# Designing a minibinder against an SRPBCC family protein

A lone tryptophan stands out in this site on an SRPBCC family protein from Actinomycetes, amid strands, a helix and loops that mix arginines with nonpolar side chains. The binder is a 90-residue minibinder. All structures and binding effects described here come from computation rather than experiment.

Target sequence: MNDPVALPGMDPIDRLAVLEAGLPGAAVRQRRIAAPFDAVWRVIADLENTVPRYEPAVARLRIVEERGEFLRLLVEDGSGREDPMDARLRPGWCLMQSAAVVVAFAARPLDGATLLAHLEHRRVRDAAPGGGGPGGGGPPDRDAALAKIDEELRTIERLATGV

Starting binder: MDDEEFLTAFLRELSSITDDSKAGLRRLKRLFRDIVEESPDIDDDLVDEAETIIDTYEEIADFDDAGFGINIRGVVKALIRWLRAFARRR

Computed backbone of the complex, before any changes:
């Protein structure tokens, strides 16, 4: 095996914290959700149905290719503009990225509940083909970004718990 | 070489990597593997965890060759701090 990517691993919450350290300006929050891991992760992993429910900038998400854990996505905003994203999705770890943004979820079981962390990072590169991703224009206000992530986690909690 | 000596040697060798790009990550990975090969006493779990950290950044870098937004020196320092914390938890 040339690539150790398949090795059993680091706790995904810890992995996300390491990822944050190398992405200056990334916004991260975590939340304990009173639902079993499988219930929470089923919500996260159902990208086409769930992402538009918690991410206001996404009107529609489609999986257009799938090869094991690797997915290619088309993400449509409210104006109809579509942007490609690549994703990696496996139990407890979801990483979605485009030329404009990096979005990640990490989760693990915690005594019958679930600890869920969510990272959003806006790449510093100038505009990619296909226009702006979530959040629109210039560098995001960090407090606003953290508040957005907190609301997204609350929405995911409602979806996972049925309330 | 014990875990502290390994981490100190790793930091010393990595101070020369300044290229914030996919190539910089490849040099980091190569250097890490060279150090591990020279240090037969290193705990396999610590090596596996360090490789997982490097692979996580490679996932980000693989999307686009431009090396967007990854600070290699910051990654190296965070990697070493995390590995020291991981080693203490064992």
């Amino acid at each position: 095996m040339n690539d150790p990517v398949a090795l059993p691993g680091m706790d995904p919450i810890d992995r996300l914290a390491v990822l944050e350290a190398g992405l200056p300006g990334a916004a991260v929050r975590q939340r304990r959700i009173a639902a079993p891991f499988d219930a929470v992760w089923r919500v996260i992993a159902d990208l086409e149905n769930t992402v538009p429910r918690y991410e206001p900038a996404v009107a529609r998400l489609r999986i257009v290719e799938e090869r094991g854990e690797f997915l290619r996505l088309l993400v449509e905003d409210g104006s109809g503009r579509e942007d490609p994203m690549d994703a990696r999705l496996r139990p407890g770890w979801c990483l979605m990225q485009s030329a404009a943004v990096v979005v990640a979820f990490a989760a693990r079981p915690l005594d019958g509940a679930t600890l869920l962390a969510h990272l959003e990072h806006r790449r510093v590169r100038d505009a990619a083909p296909g226009g702006g991703g979530p959040g629109g224009g210039g560098p995001p206000d960090r407090d606003a970004a953290l508040a957005k992530i907190d609301e997204e986690l609350r929405t995911i909690e409602r979806l996972a718990t049925g309330v | 070489m014990d875990d502290e000596e390994f981490l100190t040697a790793f930091l010393r060798e990595l101070s020369s990597i300044t290229d914030d790009s996919k190539a910089g990550l490849r040099r980091l990975k190569r250097l890490f593997r060279d150090i591990v090969e020279e240090s037969p006493d290193i705990d396999d779990d610590l090596v596996d965890e360090a490789e997982t950290i490097i692979d996580t950044y490679e996932e980000i870098a693989d999307f686009d060759d431009a090396g967007f937004g990854i600070n290699i020196r910051g990654v190296v320092k965070a990697l070493i701090r995390w590995l020291r914390a991981f080693a203490r938890r064992r």

The starting binder has no reliably predicted position on the target. It serves as the initial running best, and each candidate is made from and compared with the running best. All replacements are in the binder.

## The binder's loop and nearby helices

What comes of R33K/I70E, in helix 2 and the loop between helices 3 and 4? This candidate is inferior by the score. It keeps one positive charge and makes a nonpolar position acidic, but neither version docks convincingly, so contacts offer no explanation.

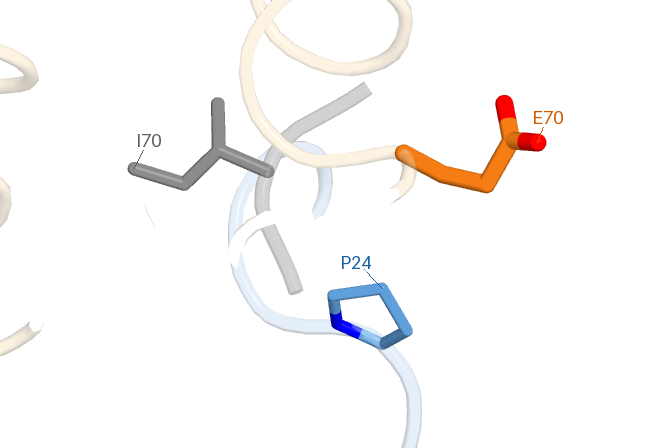
I70E near target Pro24, with the old side chain gray, the new one orange and target residues blue. In every panel, a dashed line is a polar contact in that particular model; the text counts only contacts that most of the models share.

How does Y57E/D64N/N71P, in helix 3 and the loop, fare? It is predicted to impair binding. An aromatic ring goes and proline restricts the loop, but placement remains too uncertain to blame any one replacement.

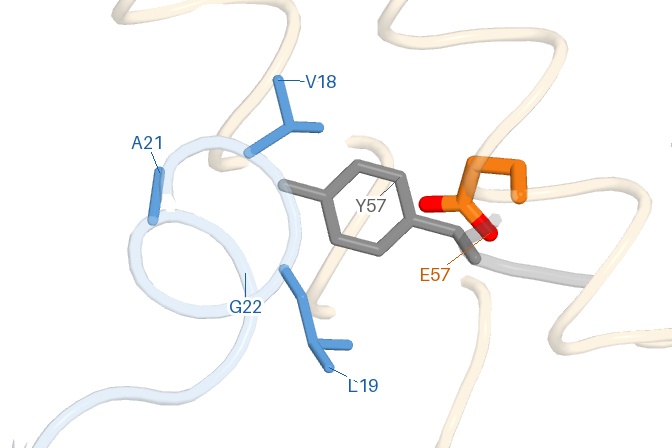
Y57E with target Val18, Leu19, Ala21 and Gly22.

What about Y57T/E59D/I70Q, in the same regions? The score again ranks the candidate as inferior. Two helix side chains shorten and the loop becomes more polar, with no dependable pose to interpret.

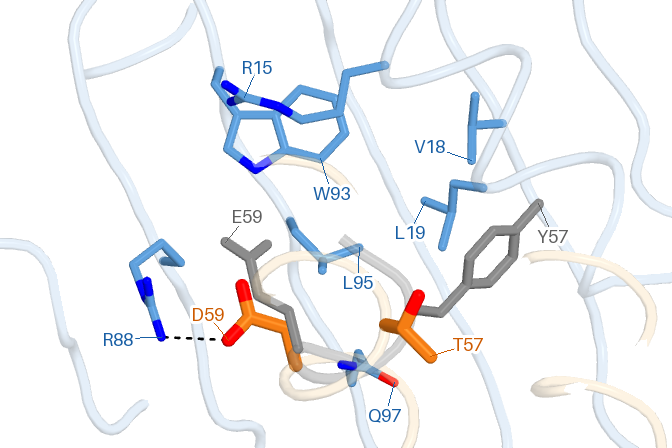
Y57T/E59D with target Arg15, Arg88, Trp93 and Leu95.

What does N71D do alone in the loop? It is predicted to improve binding, and becomes the running best. A credible pose appears, with binder Asp71 resting against target Gly22 and Pro24 and forming a backbone-to-backbone hydrogen bond with Gly22. Since that bond needs no particular side chain, aspartate may act through loop shape or overall charge.

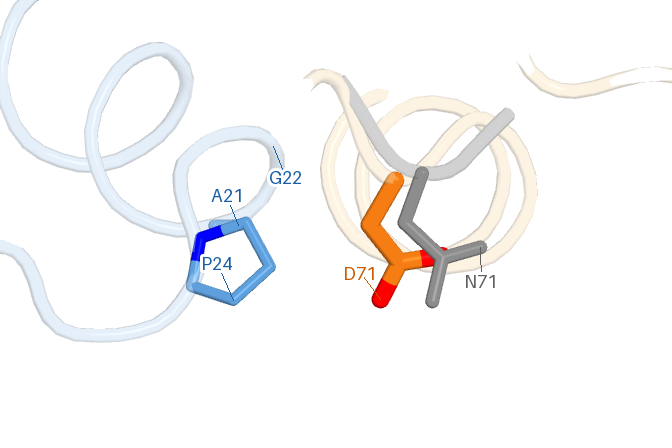
N71D with target Ala21, Gly22 and Pro24.

Where does I70K/L79A, in the loop and helix 4, lead? The score is essentially unchanged, and the running best stays. Binder Ile70 grazed target Gly22 and Leu23, whereas lysine grazes Val124; position 79 only brushes target Val18 either way. The binder shifts, gaining hydrogen bonds to target Arg15 but losing Ile53's packing against target Met10 and Val18, changes that may offset each other.

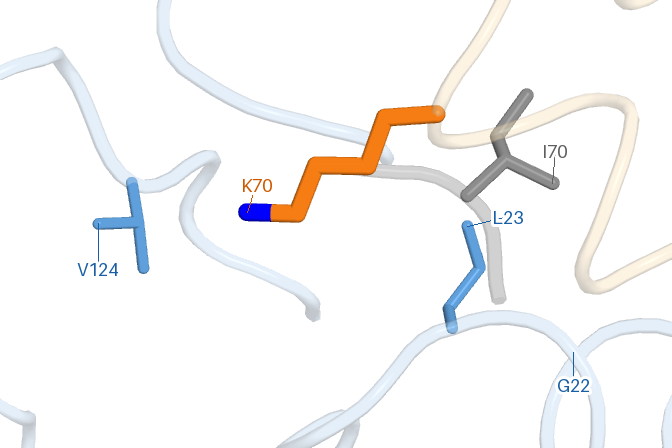
I70K with target Gly22, Leu23 and Val124.

## Helices 3 and 4 against the target

What happens with F63L/R73A/K77E, in helices 3 and 4? The modelled interface improves greatly, making this the running best. Binder Phe63 lay against target Asp86, Gln97 and Ser98; the smaller leucine meets Gln97 and Val102. In the shifted pose, binder Asp55 forms salt bridges with target Arg15 and Arg88, and Thr56 hydrogen-bonds to Arg15.

Positions 73 and 77 make no lasting contact, though shedding positive charge could suit an arginine-rich site. Leucine may also fit better, but the credit cannot be divided.

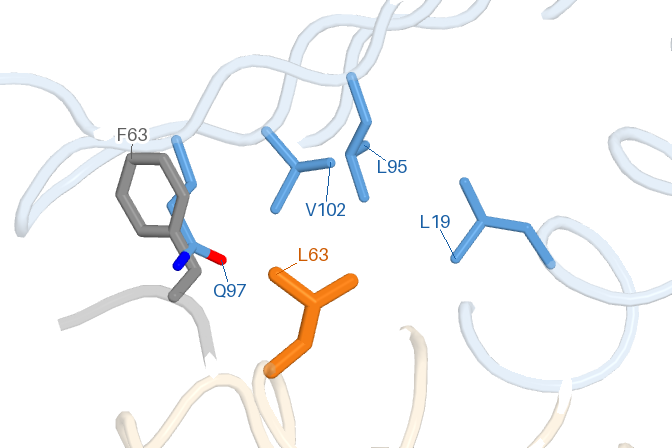
F63L with target Leu19, Leu95, Gln97 and Val102.

How does T52W/D55T/W82A, in the same helices, compare? It is predicted to weaken binding. Binder Thr52 touched target Met10, and tryptophan extends that contact to Gly9, Asp14 and Arg15. However, neutral Thr55 offers only a hydrogen bond to Arg15 in place of the salt bridges, and Ala82 gives up tryptophan's packing on Met10 and Asp14. Binder Glu59 also leaves target Trp93 and Leu95 and nears the like-charged target Glu69. These costs probably outweigh the added packing.

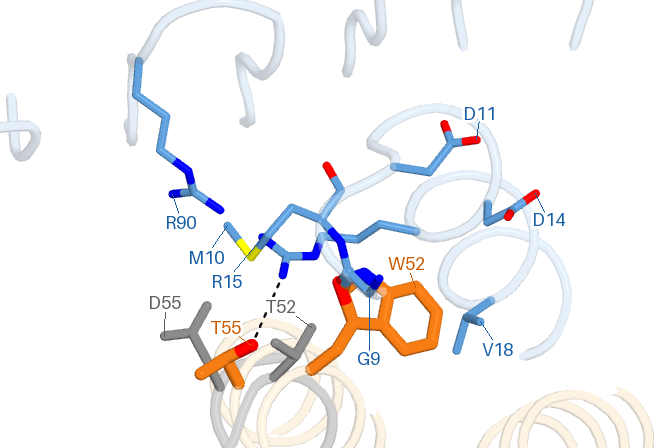
T52W/D55T with target Gly9, Met10, Asp14 and Arg15.

What is the effect of I60V in helix 3? The modelled interface deteriorates sharply. Binder Ile60 nestled against target Val18 and Leu19, whereas valine, one carbon smaller, is left with a backbone hydrogen bond to target Gln97. The binder moves, breaking the Asp55 salt bridge to target Arg15. Isoleucine's fit on this nonpolar patch seems to hold the helix in place.

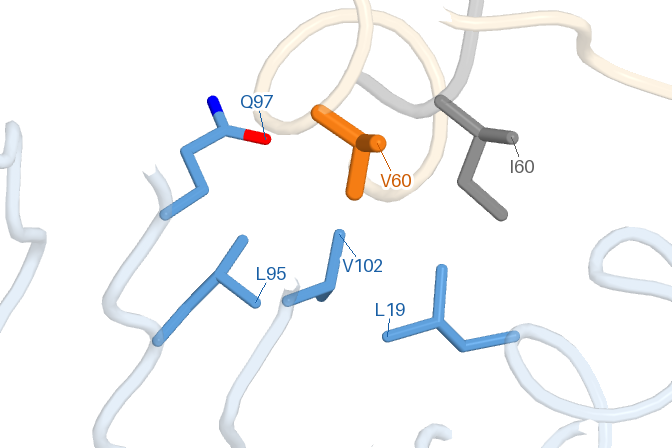
I60V with target Leu19, Leu95, Gln97 and Val102.

## The target's strands and adjoining surface

What follows from E51Y/G67Y/G74R, spanning helix 3, the loop and helix 4? The candidate is far inferior by the score and cannot be placed reliably. Binder Glu51 had no stable contact, while Gly67 and Gly74 lightly touched target Arg123 and Ala21, respectively. Bulky side chains may not fit where those glycines sat, although neither is tested alone.

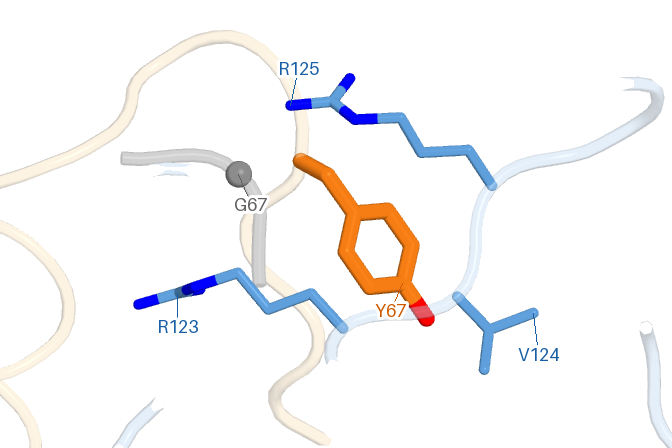
G67Y with target Arg123, Val124 and Arg125.

How does L63I/F68M, in helix 3 and the loop, perform? It is predicted to impair binding severely, leaving no trustworthy pose. Binder Leu63 had met target Gln97 and Val102, and Phe68 had covered Ala100, Val101, Val102 and Arg123. Isoleucine branches closer to the backbone and methionine lacks a flat ring, so either could spoil the fit.

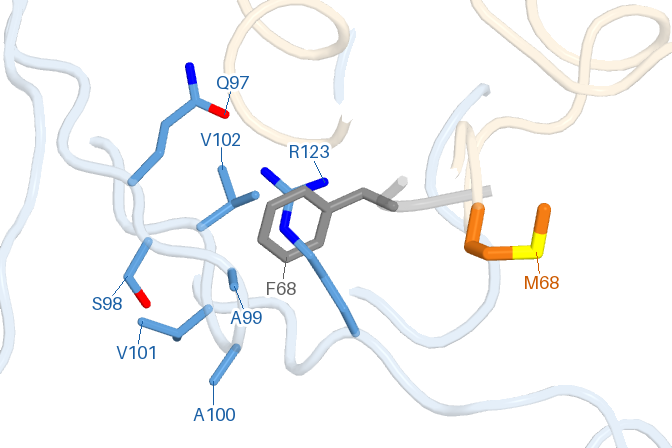
F68M with target Ala100, Val101, Val102 and Arg123.

What results from E59K/I60L/W82L, in helices 3 and 4? Predicted binding weakens greatly. Binder Glu59 formed salt bridges with target Arg15 and Arg88, hydrogen-bonded to Trp93 and lay against Trp93 and Leu95; lysine merely grazes Gln97. As the pose shifts, Leu60 meets target Val102 instead of Val18 and Leu19, and Leu82 retains only Met10. Reversing a charge beside arginines is a plausible cause, though not an isolated one.

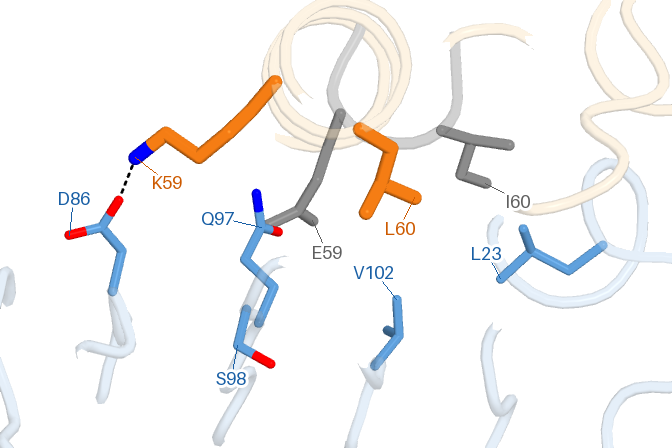
E59K/I60L with target Leu23, Asp86, Gln97 and Val102.

## The target's helix and the binder residues around it

What does I60R/V75L, also in helices 3 and 4, bring? The modelled interface deteriorates badly, and docking becomes uncertain. Arginine puts a long, charged side chain where binder Ile60 met target Val18 and Leu19, a likely mismatch. Leucine may add crowding where binder Val75 skimmed Val18, Ala21 and Gly22.

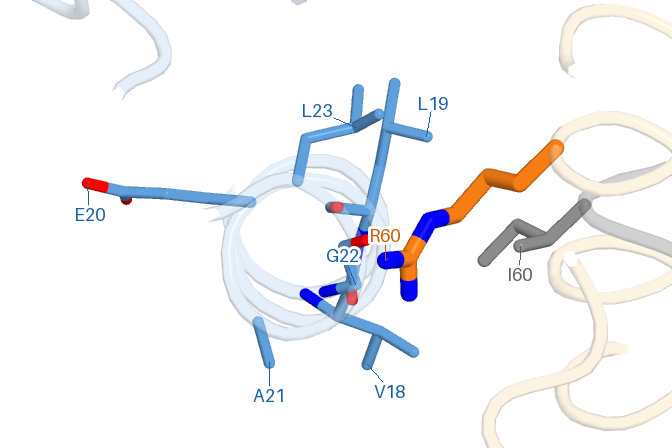
I60R with target Val18, Leu19 and Leu23.

Where does T52Q/L79K, in those same helices, stand? It is far inferior by the score. Binder positions 52 and 79 still touch target Met10 and Val18, respectively, and Asp55 gains a salt bridge to target Arg90, but Ile60 loses Val18. Lysine's charge may disturb this nonpolar patch, though the contacts only partly explain so large a drop.

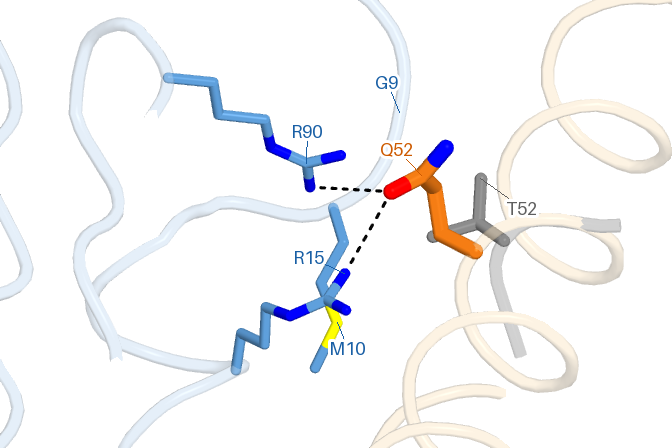
T52Q with target Gly9, Met10, Arg15 and Arg90.

What does L63H do in helix 3? It is predicted to weaken binding substantially. Histidine keeps leucine's contact with target Gln97 but trades Val102 for Asp86, to which it hydrogen-bonds. The binder shifts, and although its Glu49 picks up target Arg15, Asp55 and Thr56 lose their bonds to the arginines. Phenylalanine also reached Asp86, suggesting that a ring here draws the helix into a less favorable position.

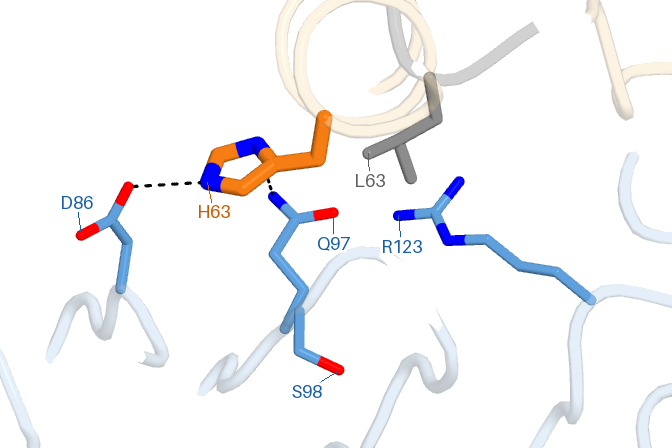
L63H with target Asp86, Gln97, Ser98 and Arg123.

How does D48N/L63I, both in helix 3, turn out? Predicted binding is heavily impaired, with no convincing pose. Binder Asp48 only brushed target Pro8, whereas Leu63 sat against Gln97 and Val102. Both candidates containing L63I lose their pose, which implicates isoleucine's shape without isolating it.

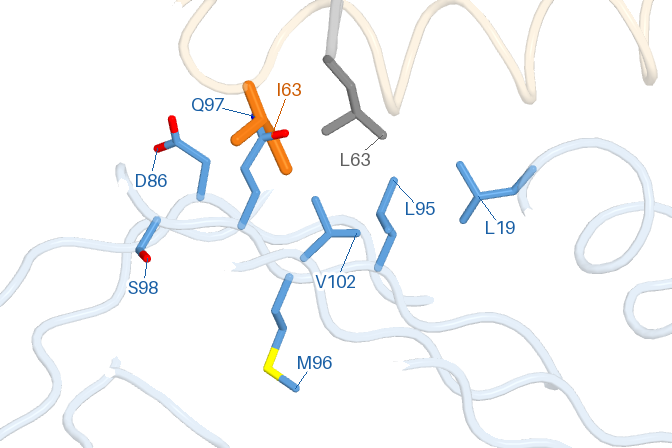
L63I with target Leu19, Leu95, Gln97 and Val102.

What comes of I70V/W82R, in the loop and helix 4? It is predicted to strengthen binding and becomes the running best. Binder Val70 keeps target Gly22 but releases Leu23. Arg82 lies against target Met10 as tryptophan did, and turns packing on Asp14 into a salt bridge. Elsewhere, binder Asp55 reaches target Arg90, Thr56 meets Met10 and Leu63 meets Leu95. Charge pairing with Asp14 is a plausible reason, though valine may contribute.

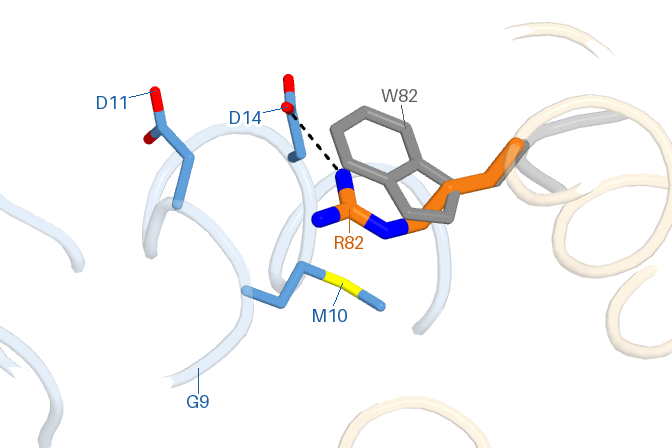
W82R with target Gly9, Met10, Asp11 and Asp14.

## What the target wants

The best design overall carries F63L/I70V/N71D/R73A/K77E/W82R. It is far superior to the start by the score, and its interface is predicted with confidence.

Final binder: MDDEEFLTAFLRELSSITDDSKAGLRRLKRLFRDIVEESPDIDDDLVDEAETIIDTYEEIADLDDAGFGVDIAGVVEALIRRLRAFARRR

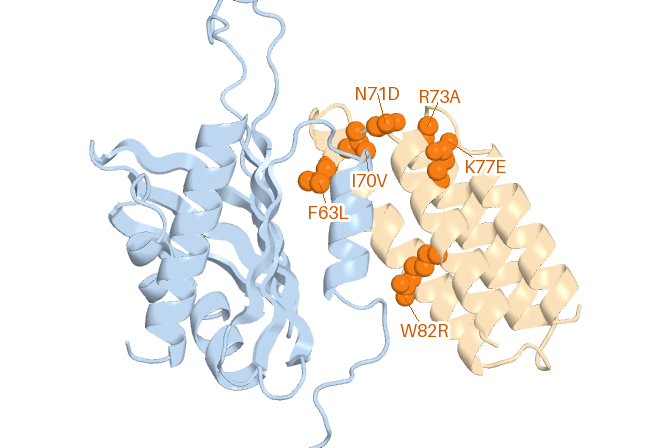
The final complex, with the target pale blue, the binder pale orange and side chains that differ from the start as orange spheres.

The predictions favor acidic binder residues at 55 and 59, facing target Arg15, Arg88 and Arg90, with Glu59 also engaging Trp93 and Thr56 hydrogen-bonding to Arg15. They favor closely fitted nonpolar side chains alongside: Ile60 on target Val18 and Leu19, Leu63 on Leu95, Gln97 and Val102, and Leu79 on Val18.

In the binder's loop, the favored arrangement has Gly67's backbone bonded to target Arg123, Phe68 over Ala100 to Val102, and Asp71 beside Gly22 and Pro24. At 82, arginine appears to suit both target Met10 and Asp14.

The clearest replacements to avoid, by these predictions, are valine at 60 and histidine at 63. Combined replacements also caution against removing the acids at 55 or 59, putting positive charge at 60 or 79, using isoleucine at 63, and enlarging the glycines at 67 and 74.